# Nanobody mutations against a Rhodococcus BON domain-containing protein

Target, a BON domain-containing protein from Rhodococcus: MEFESRLPQYVVAHIRRVFAEDPRTSELGVRVSIRGETVHLSGEVSTQHRKHELESIVAEIYPDVQVHNDIHVVSSAEPQPECEDLT

Starting nanobody, numbered sequentially along the chain: QVQLVETGGGLVQPGGSLKLSCAASGSTPGLLITGWYRQAPGKQRELVATMFSDGATQSEDSVKGRFTISRDNAKNTVYLQMNSLKPEDTAVYYCNALFLRRGLLDYWGQGTQVTVSS

Backbone model:
Amino acid sequence: MEFESRLPQYVVAHIRRVFAEDPRTSELGVRVSIRGETVHLSGEVSTQHRKHELESIVAEIYPDVQVHNDIHVVSSAEPQPECEDLT
Amino acid sequence: QVQLVETGGGLVQPGGSLKLSCAASGSTPGLLITGWYRQAPGKQRELVATMFSDGATQSEDSVKGRFTISRDNAKNTVYLQMNSLKPEDTAVYYCNALFLRRGLLDYWGQGTQVTVSS
């Protein structure tokens, strides 16, 4: 019988735990996996900023690892013309 | 290529201590996680402690408070400090490290025997 490591599951779980605990992100719809040569992020977020924050969190944990960010931004969170632009 | 070598196993009395070392030879960029497993005769191999590349650690409840994982990055070595050892801790202890480079690379050491017996 071969002994297979369960560490890949722990890596994914650790990233998800950091996502859940970091005040920059609390997204529930983001999935993390290890694919090919990368940590792969997928799912949906409301803003481009949040998409980049999730990638940054992974880079902080694993600075030597490539991240493939396939998160889809699904939002009308475009920069809004605030009242300061109404002249 | 990475090779992992465990040292520090041996025979100790109940209540004793041992410090296991897992020395990695070769290049270590892309390290995701290092773990200590153990396997007692007739039982499945089980994870006892982990060290994430950011320094976070995790231990199984059965060894929590007794086993501490640590590392020395200058020596590419991860340690398992085992205190208050019990006969139930008798097992072969294995080091396992997971890297992500050109795919997911999984390395195991040969194991080191720990025997806790009066």

All structures and changes in binding described here are computed predictions, not measurements.

## L104Q

The binder's CDR3 residue L104 rests against target P8. Built from the starting design, the L104Q candidate is predicted to be a much weaker binder. It has no reliable pose, perhaps because a polar amide is a poor cover for the nonpolar proline ring.

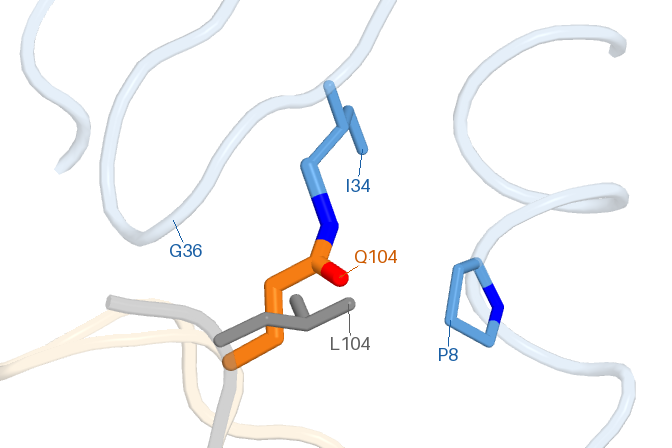
L104Q near target P8, I34 and G36, with the old side chain gray, the new one orange and target residues blue, as in every close-up. Each close-up shows one of several predicted models, with close polar atoms joined by dashes; the discussion ignores those that don't recur across predictions.

## N96K

N96, in CDR3, hydrogen-bonds to target S5 and lies against target L7. With N96K, the binder's predicted hold is far weaker. No convincing complex emerges; lysine is probably too long, or wrongly charged, for this spot.

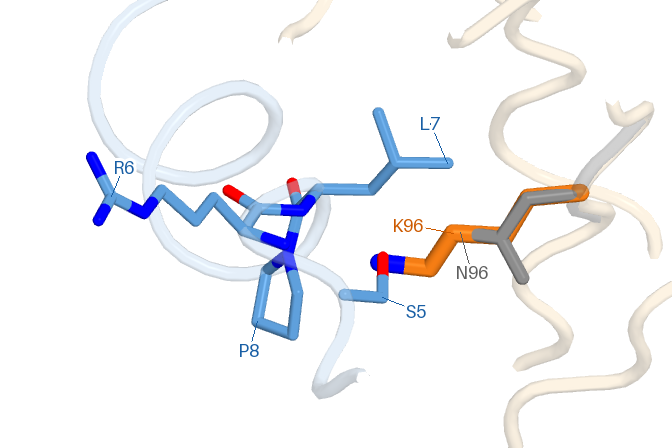
N96K, overlaid on the incumbent's pose, near target S5, R6, L7 and P8.

## S53R

CDR2's S53 hydrogen-bonds to the backbone of target I61 and contacts target Y62. With S53R included, the binder is expected to outbind the incumbent, and the mutation is kept. Arginine gives up the backbone bond but lies along target Y62 and P63 and forms a salt bridge with D64, which likely outweighs the loss.

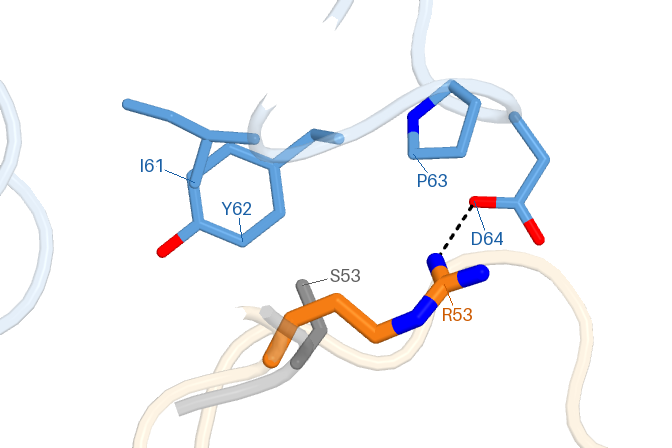
S53R near target I61, Y62, P63 and D64.

## N96D

N96D alters the asparagine that meets target S5 and L7. The change increases predicted affinity and joins the incumbent. Aspartate makes the same contacts, so these alone do not explain the gain. A carboxylate may accept the serine's hydrogen bond more strongly, consistent with lysine faring poorly here.

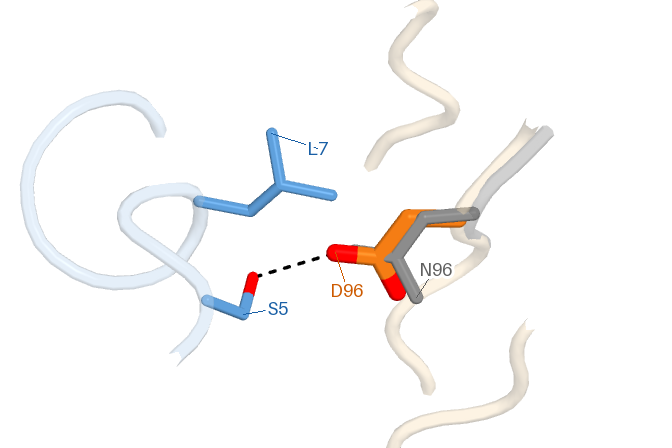
N96D near target S5 and L7.

## R53Y

The binder's R53 runs along target Y62 and P63 to pair with D64. R53Y is predicted to be highly unfavorable for binding, and its placement is uncertain. Tyrosine cannot form the salt bridge, but neither could the original serine, so the rigid ring may also fit badly.

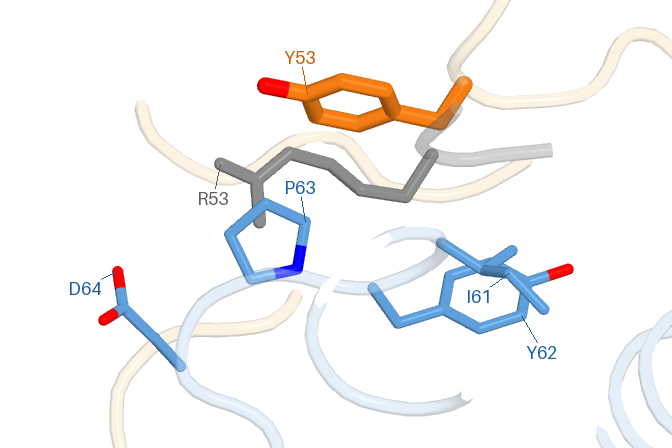
R53Y near target I61, Y62, P63 and D64.

## G30V, G35D, A56V and L100R

In CDR1, G30's backbone hydrogen-bonds to target D64 and G35 grazes target L7. CDR2's A56 brushes target H14, while CDR3's L100 nestles against target I34, E37, T38 and V65. The candidate with all four mutations is modelled as far weaker than the incumbent, with no dependable pose. Placing charges beside nonpolar target residues is a plausible cause, but no mutation can be singled out.

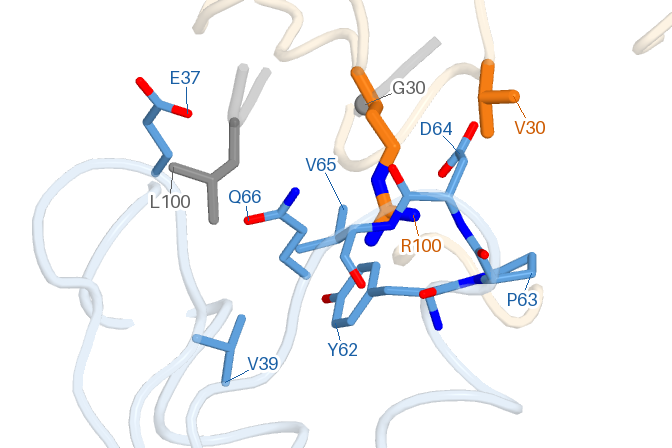
L100R and G30V, overlaid on the incumbent's pose, near target E37, V39 and Y62 through Q66.

## L32V

L32, in CDR1, contacts target V11 and Y62, and its backbone hydrogen-bonds to Y62. With L32V, the computed hold is much weaker. No trustworthy pose results; valine is still hydrophobic but may be too short to fill the space.

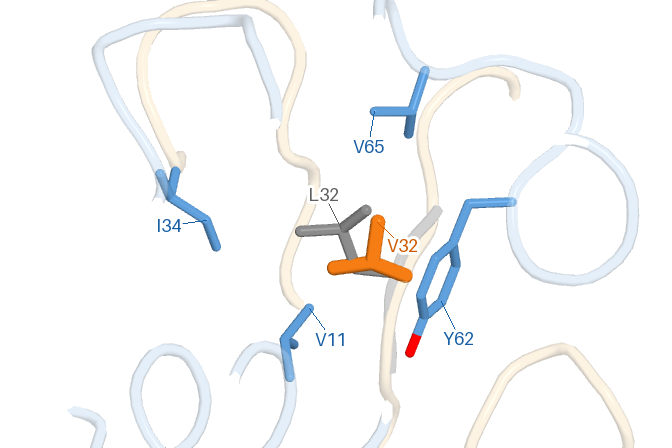
L32V near target V11, I34, Y62 and V65.

## P29K

CDR1's P29 only skims target D64. With P29K, predicted binding tracks the incumbent closely, and the incumbent stays. Lysine makes fuller contact with D64 but no salt bridge, which may be why it adds little.

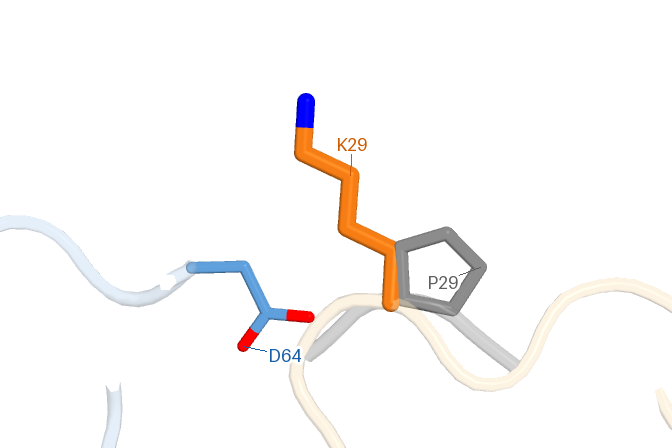
P29K near target D64.

## L98F

CDR3's L98 sits on the target's helical residues L7 and P8. L98F sharply decreases predicted affinity. The complex cannot be modelled with confidence, suggesting that a broad, flat ring does not fit where leucine does.

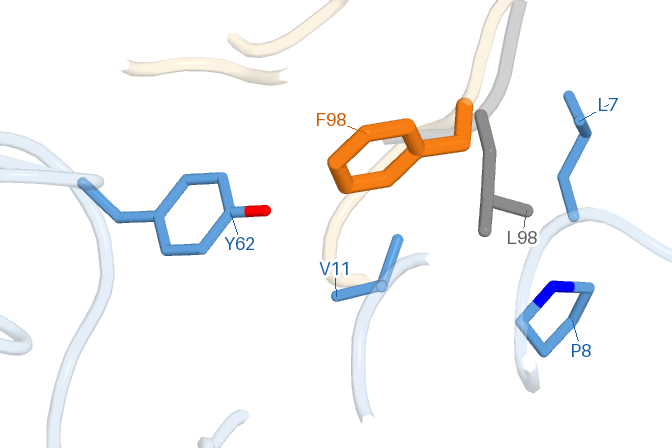
L98F, overlaid on the incumbent's pose, near target L7, P8, V11 and Y62.

## L32W

L32W replaces the leucine lying against target V11 and Y62. It is computed to be very unfavorable, leaving no credible pose. Tryptophan probably crowds the site; together with valine, this points to a narrow size requirement.

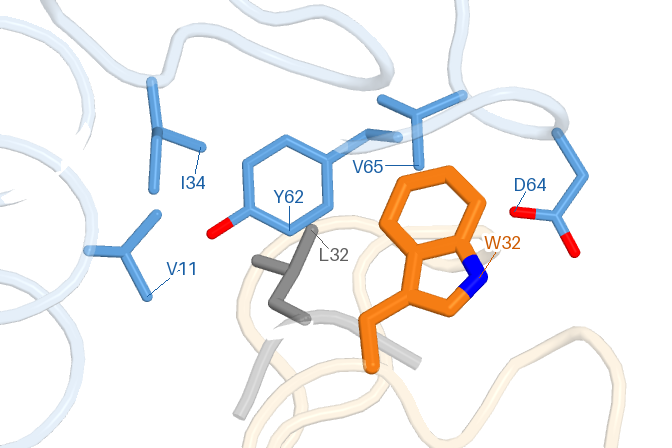
L32W, overlaid on the incumbent's pose, near target V11, I34, Y62, D64 and V65.

## F52Y

CDR2's F52 leans on Y10 and H14 of the target helix. The F52Y candidate is predicted to be a far weaker binder than the incumbent, and its pose is unresolved. The only addition is a hydroxyl, which may lack room or a hydrogen-bond partner.

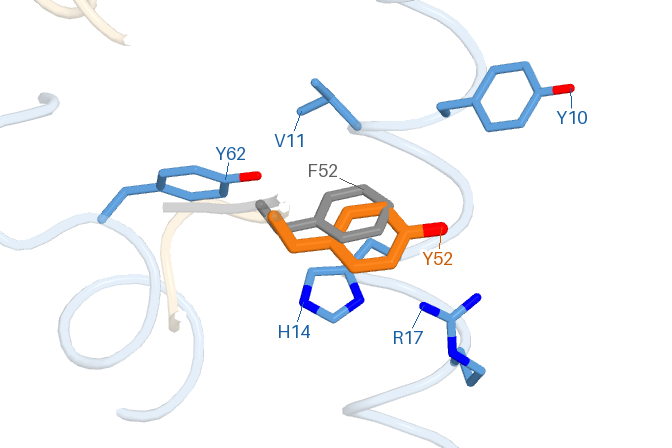
F52Y, overlaid on the incumbent's pose, near target Y10, V11, H14, R17 and Y62.

## P29K, T50A, Q58E and D106E

Each original residue makes only glancing contact with the target: P29 with D64, CDR2's T50 with L7 and Y10, CDR2's Q58 with Y10 and R17, and CDR3's D106 with S5. With all four mutations, the predicted hold is stronger, and this candidate becomes the incumbent.

E58 lies against target Y10 and forms a salt bridge with R17, and the longer E106 reaches target S5 with a hydrogen bond. K29 contacts target D64, while A50 just brushes L7. Elsewhere, L32 loses its backbone bond to target Y62, and D54 and W108 stop packing against target H14 and S5, respectively. The new polar contacts plausibly drive the gain, since P29K alone made little difference, but their effects are not isolated.

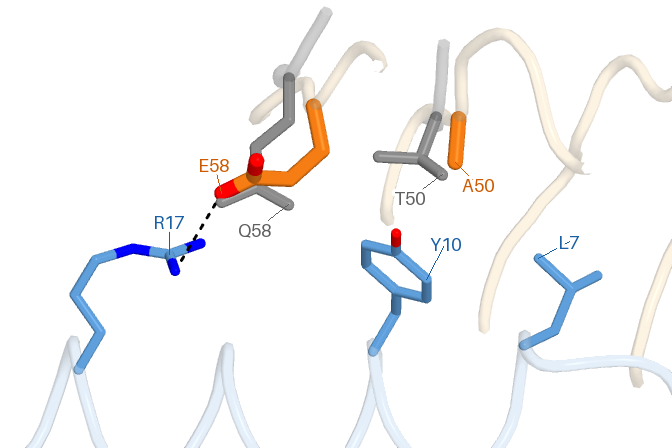
Q58E and T50A near target L7, Y10 and R17.

## R102K

CDR3's R102 lightly touches target E37. With R102K, the binder is expected to perform about like the incumbent, which is retained. Lysine contacts E37 more closely with the same charge, so the two seem interchangeable here.

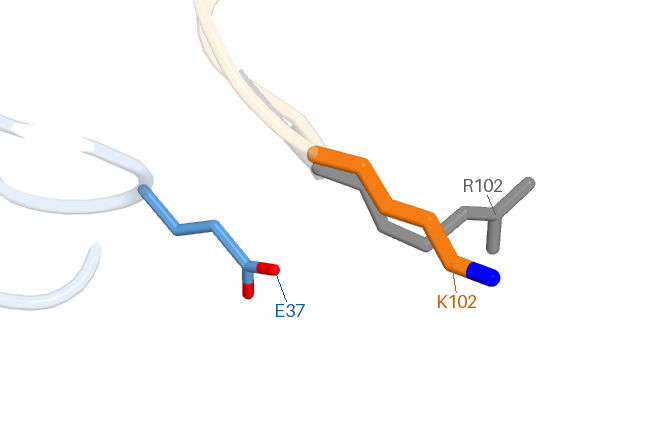
R102K near target E37.

## L98R

L98R changes the leucine covering target L7 and P8. It greatly decreases modelled affinity, and no reliable pose is found. Arginine brings charge to a nonpolar patch and, like phenylalanine, may be too large.

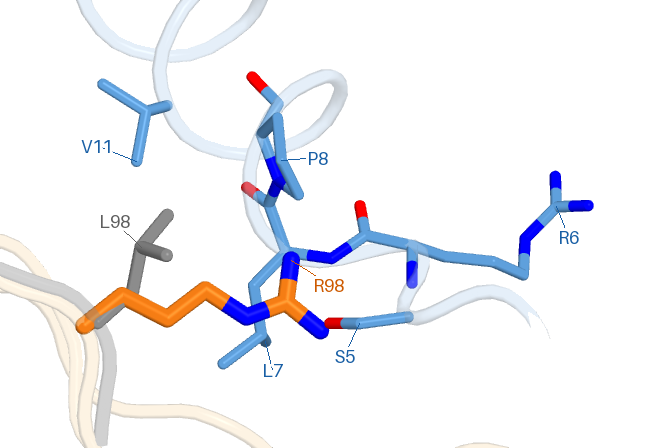
L98R, overlaid on the incumbent's pose, near target S5, R6, L7, P8 and V11.

## G30D, G35A, R101G and L104Y

G30 bonds through its backbone to target D64, G35 grazes target L7, CDR3's R101 skims target E37, and L104 now contacts target P8 and I34. Together, the mutations are predicted to be unfavorable, so they are not kept.

D30 loses the backbone bond and puts a negative charge near target D64. A35 packs against target L7, G101 brushes G36 and E37, and Y104 preserves leucine's contacts. L32 regains its bond to target Y62 and D54 its packing on H14, but framework Y37 and E60 lose hydrogen bonds to target S5 and Y10, respectively, and E58 slips off Y10. Repulsion and the lost bonds may both contribute, though the mutations' shares are unknown.

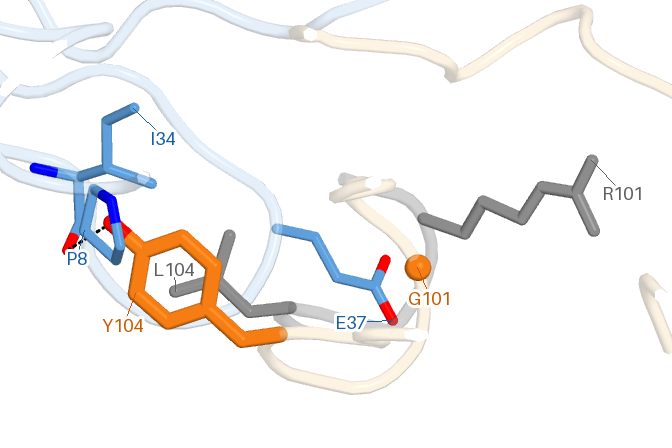
L104Y and R101G near target P8, I34 and E37.

## R101V

R101 has only marginal contact with target E37. Built from the incumbent, the R101V candidate is predicted to be neither stronger nor weaker, and is not adopted. Valine also just grazes E37, while D54 regains packing on target H14. This side chain seems to contribute little.

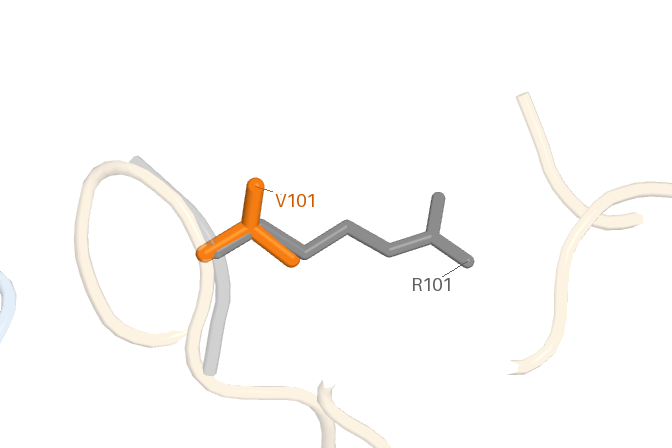
R101V, with no target residue close enough to be drawn.

## The resulting design and what the target favors

The best design carries P29K, T50A, S53R, Q58E, N96D and D106E. It is predicted to bind far better than the start, with a confidently modelled interface.

Final sequence: QVQLVETGGGLVQPGGSLKLSCAASGSTKGLLITGWYRQAPGKQRELVAAMFRDGATESEDSVKGRFTISRDNAKNTVYLQMNSLKPEDTAVYYCDALFLRRGLLEYWGQGTQVTVSS

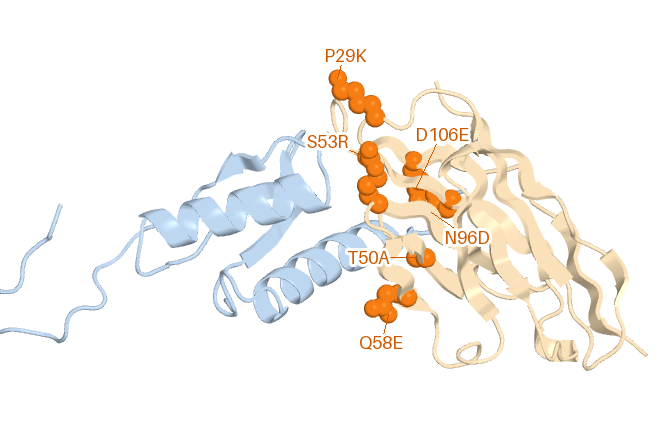
The final complex, with the target pale blue, the binder pale orange and the side chains that differ from the start as orange spheres.

The predictions favor closely fitted nonpolar side chains over target L7, P8, Y10, V11 and Y62: leucine at binder positions 32, 98 and 104, and phenylalanine at 52. L100 covers target I34 and V65 and is best retained, though it is never changed alone. I33, Y37 and L47 also support this surface but are untested.

Around that core, the predictions favor arginine at binder position 53 for target D64 and aspartate at 96 for target S5. Glutamates at 58 and 106, reaching target R17 and S5, are supported only as part of a group. Binder positions 29, 101 and 102 tolerate the single substitutions tried.

The changes to avoid, by these predictions, are resizing L32, enlarging L98, adding a hydroxyl to F52, and placing glutamine at 104, lysine at 96 or tyrosine at 53. Keeping G30 for its backbone bond to target D64 is also prudent, although that evidence comes only from combined mutations.